User: The site on TonB, an energy transducer from Mailhella, combines a helix and a strand, with greasy side chains set among charged ones. How can a nanobody cover the former while accommodating the latter?

Target: MEKAEKGRESEVLAVLLQAVEKHKRYPRQGRRSGAEGTCTLMVQVGGDGRVVSCTLAKVSGRSVLDAAAKRLGEKLVGLDVGSSGALKVLIPVHYRLTDR

Starting nanobody: QVQLVETGGGLVQPGGSLRLSCTASGFNFRSSYMRWVRQAPGKGLEWLSGIFSDGNITTYADSVKGRFTISRDNAKNTLYLQMNSLQPDDTAVYFCAANEVERSGGIIVVSDIEYWGQGTQVTVSS

Co-folded model of the target and the binder:
Amino acid sequence: MEKAEKGRESEVLAVLLQAVEKHKRYPRQGRRSGAEGTCTLMVQVGGDGRVVSCTLAKVSGRSVLDAAAKRLGEKLVGLDVGSSGALKVLIPVHYRLTDR
Amino acid sequence: QVQLVETGGGLVQPGGSLRLSCTASGFNFRSSYMRWVRQAPGKGLEWLSGIFSDGNITTYADSVKGRFTISRDNAKNTLYLQMNSLQPDDTAVYFCAANEVERSGGIIVVSDIEYWGQGTQVTVSS
């Protein structure tokens, strides 16, 4: 049923976003150099509801931030997000010095 | 100019209730995934609840499930958090936050938080 499927998807997204926030680290080298940008992660969820892969789909152009985003993605692999089926999610990750 | 402004915080006794509001301007509130996040003294951010624009689909952290209710009024660009059965460890600064969500061709794009509010203090103490 359409509403029930959307509700499960939203729960999956909440788990993914919480994991991103938990593991996201602004690299000290990047903070000291004032590097800012957005890296986009591509999260592939398998049919068993676990993250199968998380790759860097779009680079920021700042190698220190791109490396940080890649390390973040590696921490997401294997996470059980509770999806009932396969799912692909793109997550733009912002590195901004004015964020909390 | 984007603004998220939280109101409704204050001092409340254990077991009490508060209703937080977050008024949004300067971005497309209706299309955004709206969230409540808190930060207790000396602690990191804790994700509490989220609400999607398209059907009152809601999510809750286990720590607040059954006690807190998230809602939104898209006509007023306002997000709400009804907090019941408050306990001293609910003491924190509560933030309104927004993630943009897009759906295209079977792919979901959900950003890291785009916008943050200034926060409102909730203190639960006898």

Reply: Comparing each trial with the running best offers clues. All structures and binding changes here come from computation, not measurement. Numbering is sequential along each chain, without an antibody scheme. Mutated residues are always the binder's, and the partners they touch are the target's.

User: Binder Ile108 rests against target Glu9 and Leu13 and pairs backbones with Leu90, while Ser111 touches Pro92. Is binding gained or reduced with I108R+S111M?

Reply: Reduced, in the prediction. Arg108 forms a salt bridge with Glu9, but Met111 only grazes Pro92. The binder shifts, and its Asp112 loses bonds to Lys24 and Pro92, which may outweigh the new bridge.

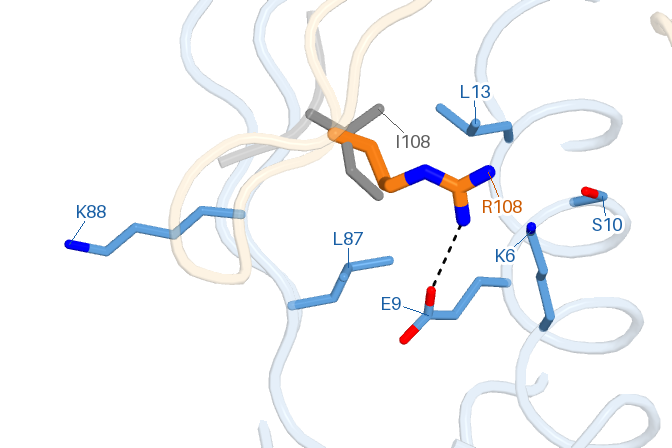
I108R near target Glu9, Leu13 and Lys88, with the old side chain gray, the new one orange and target residues blue. Only one of the repeated predictions is pictured each time, with dashes for its possible hydrogen bonds; the text counts only contacts that most of the models share.

User: Binder Ile107 lies against Leu90, and Ile108 against Glu9 and Leu13. Identify the impact of I107E+I108L on binding strength.

Reply: Predicted strength decreases. Glu107 trades Leu90 for a salt bridge with Lys88, while Leu108 keeps the same partners. The contacts offer no clear explanation.

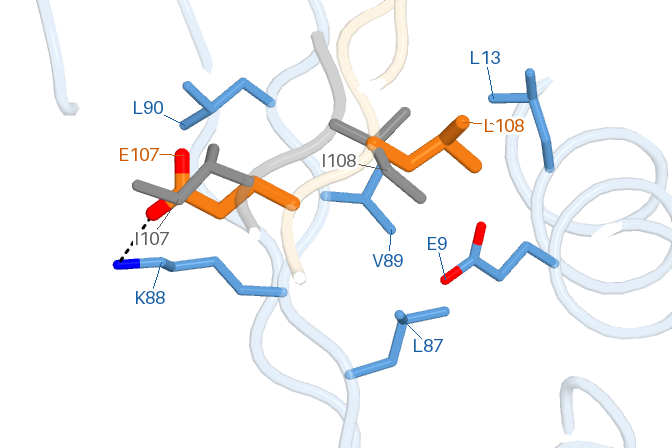
I107E+I108L beside target Leu13, Lys88 and Leu90.

User: Thr59 grazes Ala14, Ser111 touches Pro92, and Asp112 bonds to Lys24 and the backbone of Pro92 and His94. Is T59L+S111I+D112F bad news for binding?

Reply: Yes, very bad news computationally, and no reliable pose emerges. Losing the aspartate's polar bonds may contribute, though no mutation is isolated.

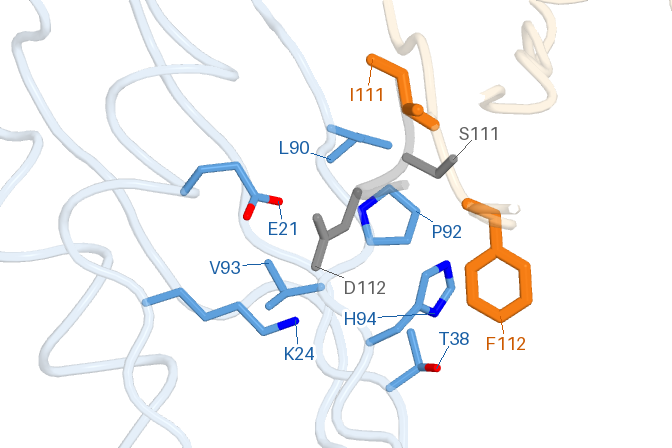
S111I+D112F laid onto the earlier pose, near target Lys24, Pro92 and His94.

User: Ile108 touches Glu9 and Leu13, while Glu114 hydrogen-bonds to His94 and, through its backbone, Arg96. How does I108L+E114D alter recognition?

Reply: Predicted recognition improves, making this the running best. In a shifted pose, Leu108 nestles among Leu13, Leu87 and Val89 and pairs backbones with Lys88 and Leu90. Asp114 forms a salt bridge with Arg96, as does binder Glu46 with Arg100. Both burial and charge pairing plausibly help.

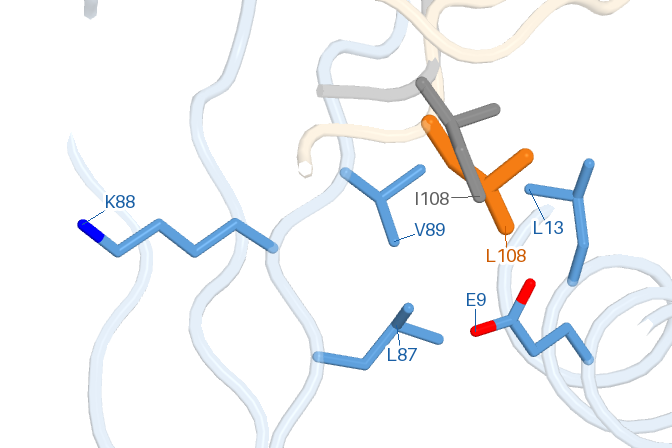
I108L among target Leu13, Leu87 and Val89.

User: Thr59 now touches Gln18, and Asp114 holds His94 and Arg96. Does T59Y+D114S make a weaker binder?

Reply: Yes, weaker as modelled. Tyr59 reaches Gln18 and Glu21, and Ser114 keeps His94 but loses the Arg96 bridge. Binder Arg103 also nears the like-charged Lys6, so poorer electrostatics may be responsible.

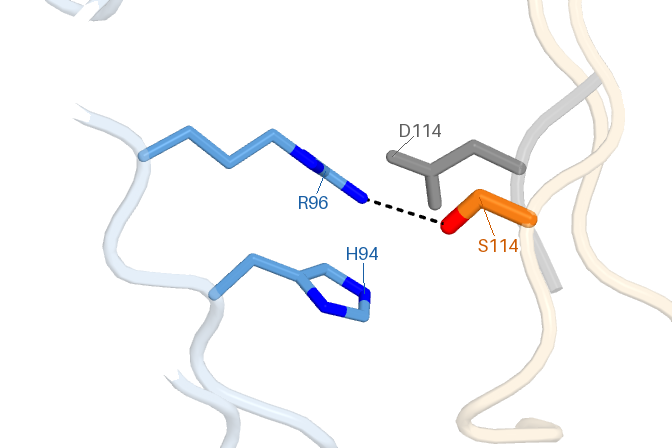
D114S beside target His94 and Arg96.

User: Ile51 has no steady partner, Asp112 touches Pro92, and Asp114 holds His94 and Arg96. Classify I51P+D112E+D114T: enhancing, neutral or detrimental?

Reply: Detrimental to predicted affinity. Glu112 gains a bridge to Lys58, but Thr114 disengages and framework contacts with target Thr98 and Arg100 disappear. Those losses may dominate, and Pro51, which only brushes Gln18, could strain the nanobody's backbone.

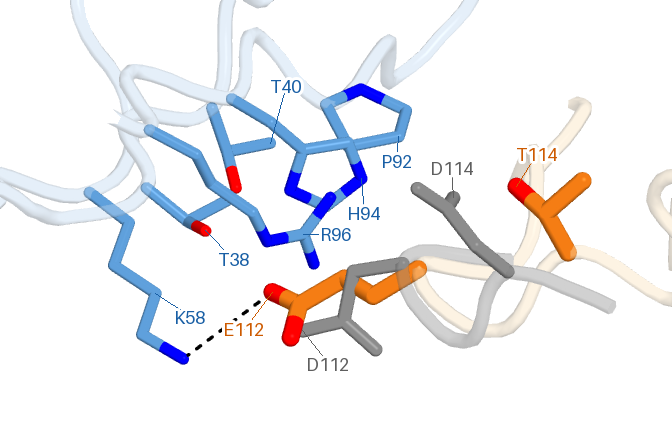
D112E+D114T near target Lys58, His94 and Arg96.

User: Thr58 lacks a steady contact, and Ile107 lies across Lys88 and Leu90. Is binding gained or reduced with T58N+I107Y?

Reply: Neither; predicted binding is about unchanged, so the running best stays. Asn58 bonds to Ala14's backbone and Tyr107 adds Met42, while binder Glu46 loses Arg100. Gains and losses may cancel.

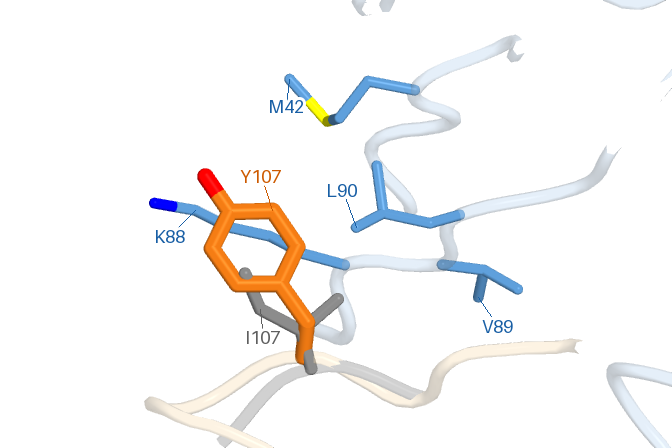
I107Y beside target Met42, Lys88 and Leu90.

User: Val110 touches Leu13 and Pro92 and pairs backbones with Leu90; Asp112 also touches Pro92. Identify the impact of V110S+D112M.

Reply: Computed binding strength decreases sharply, leaving no trustworthy pose. Small, polar serine probably suits valine's greasy surroundings poorly, though Met112 may share the blame.

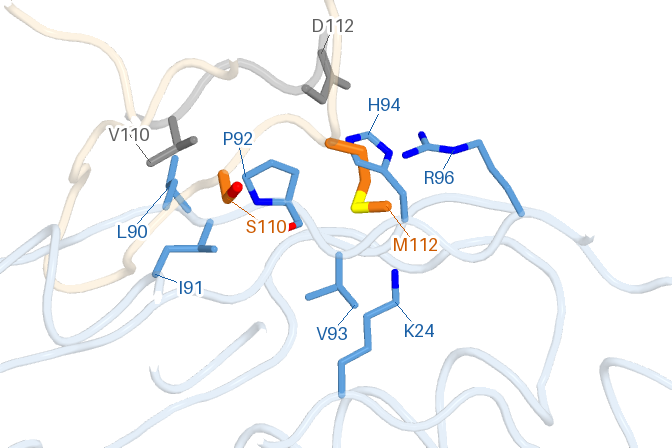
V110S+D112M laid onto the earlier pose, near target Leu90, Pro92 and His94.

User: Thr59 meets Gln18, and Ile107 meets Lys88 and Leu90. Is T59L+I107N bad news?

Reply: Neither good nor bad for predicted binding, and it is not kept. Leu59 settles on Ala14, while Asn107 retains only Lys88. Position 107 seems to tolerate quite different uncharged side chains.

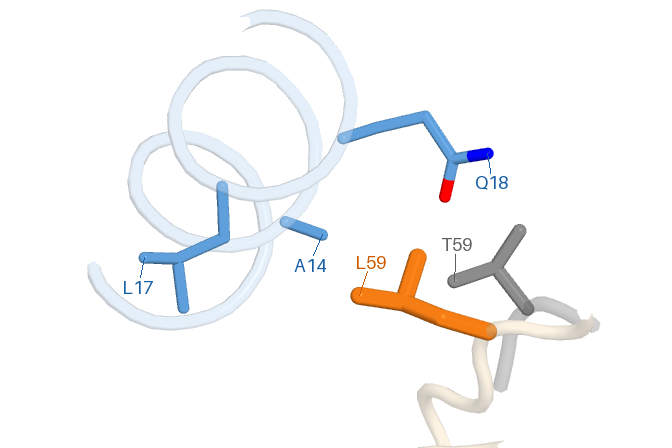
T59L near target Ala14, Leu17 and Gln18, with the old binder laid onto the new pose.

User: Gly106 just brushes Lys88, and Asp114 bonds to His94 and Arg96. How does G106W+D114E alter recognition?

Reply: Recognition improves in the model, and both mutations carry forward. Trp106 forms a backbone hydrogen bond with Lys88, while Glu114 keeps both bonds and also leans against His94. Extended strand pairing and glutamate's longer reach could each contribute.

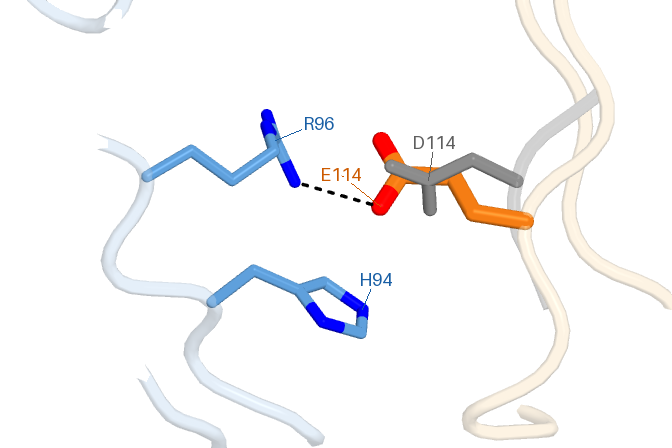
D114E beside target His94 and Arg96.

User: Phe52 covers Ser10 and Leu13, Ser53 bonds to Ser10, and Leu108 touches Glu9, Leu87 and Val89. Does F52I+S53G+L108I make a weaker binder?

Reply: Not weaker; it is predicted to be stronger and becomes the running best. Ile52 lies along Leu13, Ala14 and Leu17, Gly53 has no steady partner, and Ile108 touches Glu9, Leu13 and Val89. Binder Asn99 and Arg103 gain hydrogen bonds to His94 and Ser10, respectively. The isoleucines may fit the helix's nonpolar face better, but the credit belongs to the whole set.

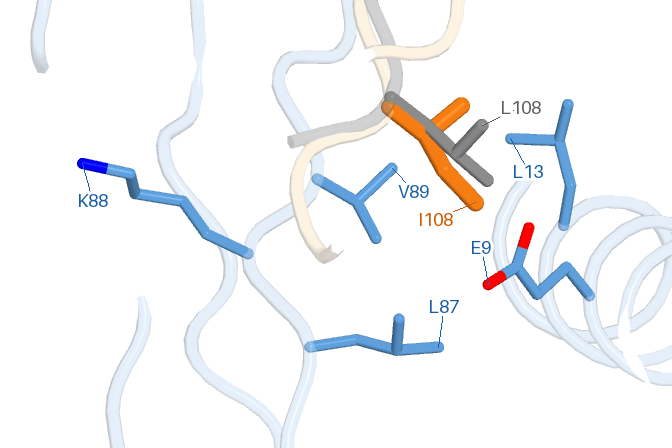
L108I among target Glu9, Leu13 and Val89.

User: Asn99 bonds to His94, while Glu114 touches His94 and bridges to Arg96. Classify the effect of N99L+E114D on affinity.

Reply: Detrimental, by prediction. Leu99 swaps the hydrogen bond for contact with Pro92, and Asp114 keeps both partners. Binder Arg35 now sits near target Arg96, so repulsion may contribute.

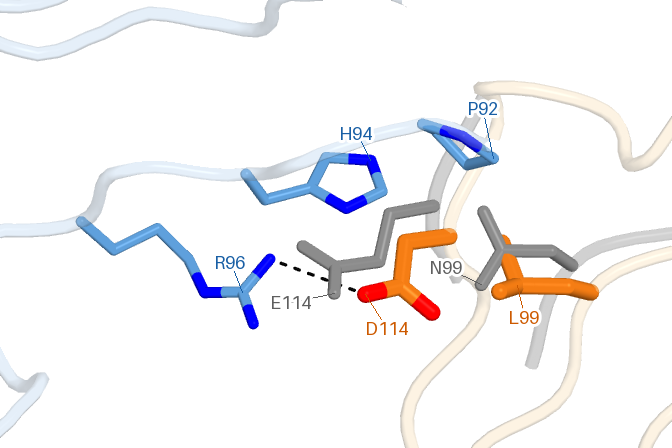
N99L+E114D near target Pro92, His94 and Arg96.

User: Arg103 hydrogen-bonds to Ser10 and Lys6's backbone, and Ser111 grazes Pro92. Is binding gained or reduced with R103L+S111G?

Reply: Greatly reduced, in the model. Both new residues only skim the target, and other contacts with His94 and Arg96 vanish. Leucine's side chain cannot hydrogen-bond and glycine may loosen the loop; either could matter.

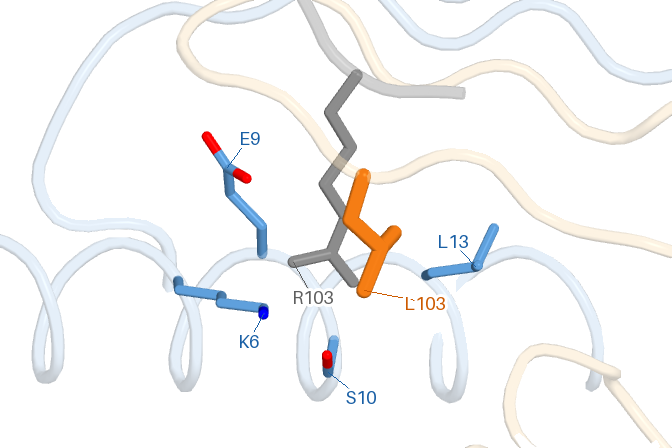
R103L near target Lys6, Glu9 and Ser10.

User: Arg103 holds Lys6 and Ser10, and Trp106 pairs backbones with Lys88. Identify the impact of R103E+W106I.

Reply: Expected binding strength falls steeply, and the binder cannot be placed reliably. Glutamate lacks arginine's hydrogen-bond donors and might be repelled by target Glu9, though Ile106's role is unresolved.

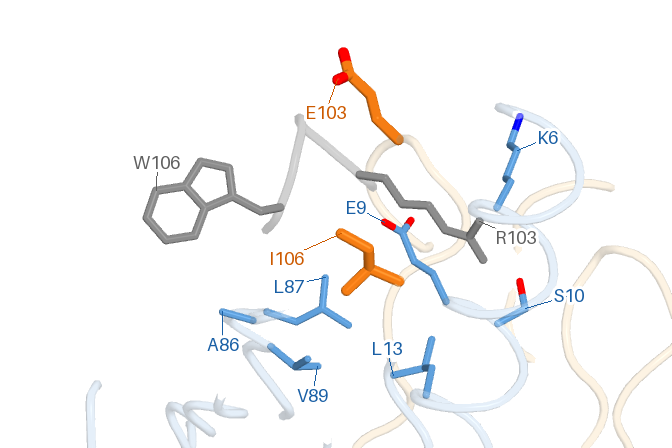
R103E+W106I laid onto the earlier pose, near target Lys6, Glu9 and Leu87.

User: Ile108 sits among Glu9, Leu13 and Val89, and Glu114 engages His94 and Arg96. Is I108Y+E114Y bad news?

Reply: Yes, for predicted binding. Tyr108 adds a hydrogen bond to Glu9, and Tyr114 bonds to the backbone of Pro92 and His94. However, the Arg96 bridge goes, binder Arg103 loses Ser10, and Val110 loses Leu13. The bulky rings may unsettle neighbouring contacts.

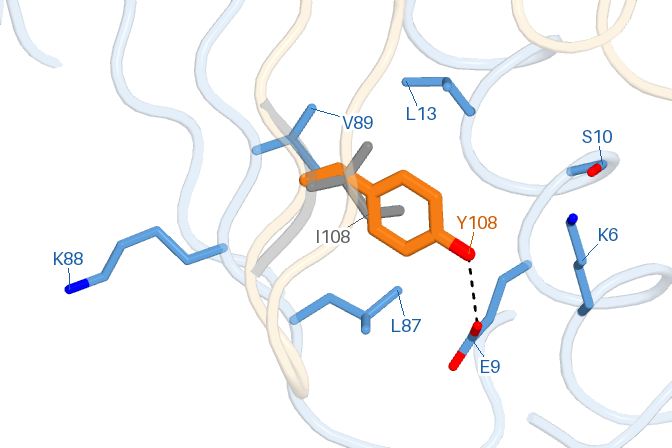
I108Y among target Glu9, Leu13 and Val89.

User: Asp54 grazes Lys6 and Ser10, Arg103 bonds to both, and Val110 touches Leu13 and Pro92. How does D54H+R103Q+V110I alter recognition?

Reply: Modelled recognition worsens. His54 has no steady partner, Gln103 merely brushes Glu9, and Ile110 trades Leu13 for Leu17. Losing arginine's hydrogen bonds is one plausible cause.

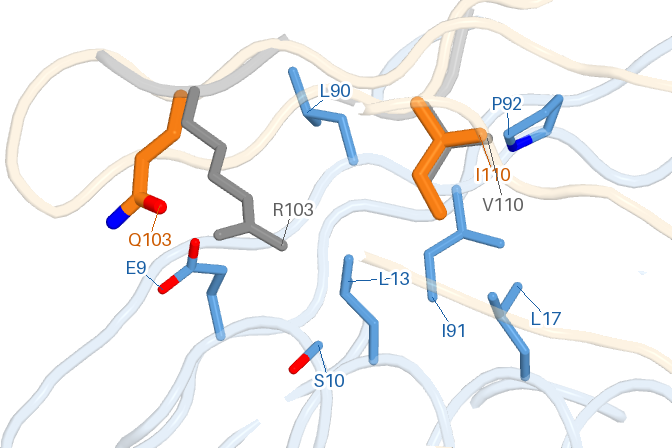
R103Q+V110I near target Glu9, Leu13, Leu17 and Pro92.

User: Ile52 covers Leu13, Ala14 and Leu17, Asp54 grazes Lys6 and Ser10, and Asn99 bonds to His94. Does I52L+D54E+N99S make a weaker binder?

Reply: Not weaker, just about equivalent in the prediction, so the running best stands. Leu52 covers Ser10, Leu13 and Ala14, Glu54 remains peripheral, and Ser99 loses His94. That hydrogen bond appears dispensable.

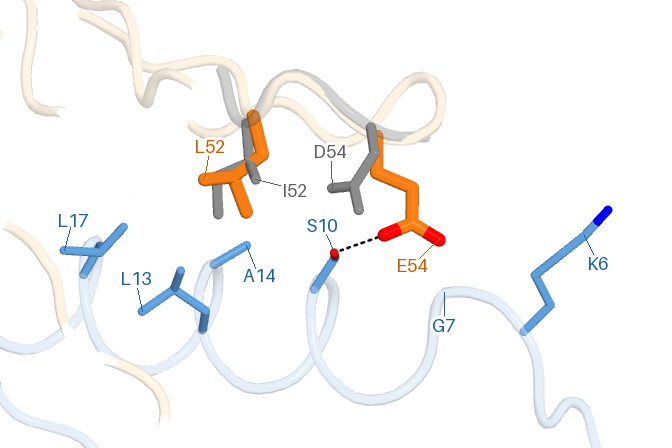
I52L+D54E near target Ser10, Leu13 and Ala14.

User: Arg103 holds Lys6 and Ser10, and Glu114 holds His94 and Arg96. Classify the effect of R103F+E114D.

Reply: Strongly detrimental to computed affinity, with no dependable pose. Aspartate at 114 reaches Arg96 in other variants, so suspicion falls more on phenylalanine, whose ring has no hydrogen-bond donor.

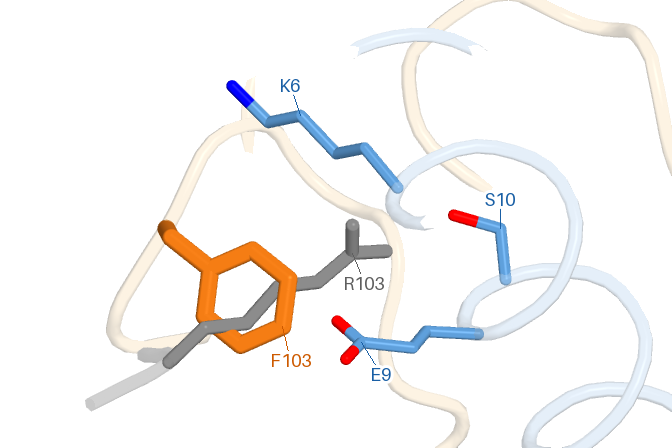
R103F laid onto the earlier pose, near target Lys6, Glu9 and Ser10.

User: Arg35 grazes Glu21 and His94, while Arg103 and Glu114 have those same partners. Is binding gained or reduced with R35Y+R103Y+E114T?

Reply: Neither; it is predicted to be about the same. Tyr35 brushes His94, and Thr114 bonds to it without bridging to Arg96. Tyr103 lies against Lys6, Glu9 and Ser10 and hydrogen-bonds to Ser10, suggesting that this bond matters more than positive charge.

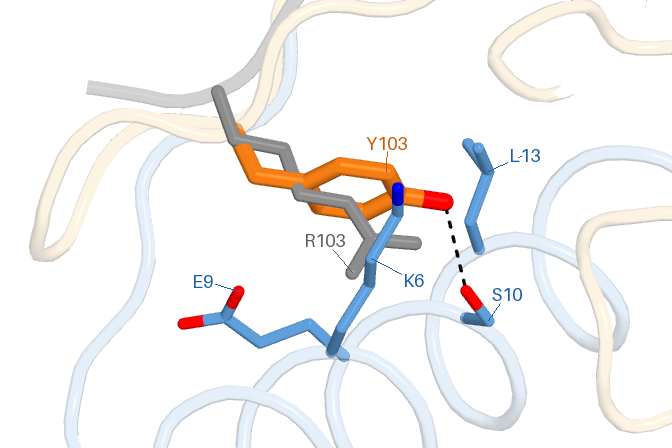
R103Y beside target Lys6, Glu9 and Ser10.

User: Which design is best overall?

Reply: The running best after F52I+S53G+L108I: QVQLVETGGGLVQPGGSLRLSCTASGFNFRSSYMRWVRQAPGKGLEWLSGIIGDGNITTYADSVKGRFTISRDNAKNTLYLQMNSLQPDDTAVYFCAANEVERSGWIIVVSDIEYWGQGTQVTVSS

It is predicted to bind far better than the start, with a confidently modelled interface. Positions 108 and 114 return to their starting residues, so the net change is F52I+S53G+G106W.

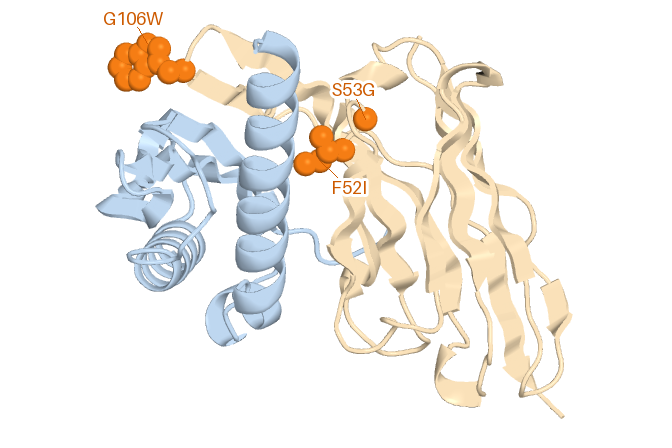
The whole complex, with the target pale blue, the binder pale orange and the side chains changed by F52I+S53G+G106W as orange spheres.

User: What does this target want from a binder?

Reply: The predictions favor a CDR3 loop that pairs with the target's strand, joining the backbones of binder positions 106, 108 and 110 to Lys88 and Leu90. Tryptophan serves at 106, though its modelled bond uses only the backbone. Medium aliphatic side chains at 52, 108 and 110 suit the greasy surface around target Leu13, Leu17, Val89 and Pro92.

At the polar edges, they favor arginine or perhaps tyrosine at 103 to hydrogen-bond with Ser10, and glutamate at 114 to engage His94 and Arg96, although one combination tolerates threonine there. Binder position 107 looks more forgiving.

They argue against purely nonpolar or acidic residues at 103, arginine or tyrosine at 108, serine at 110, and large greasy replacements for Asp112, which finally pairs with target Lys58. Every trial combines mutations, so these preferences remain inferences.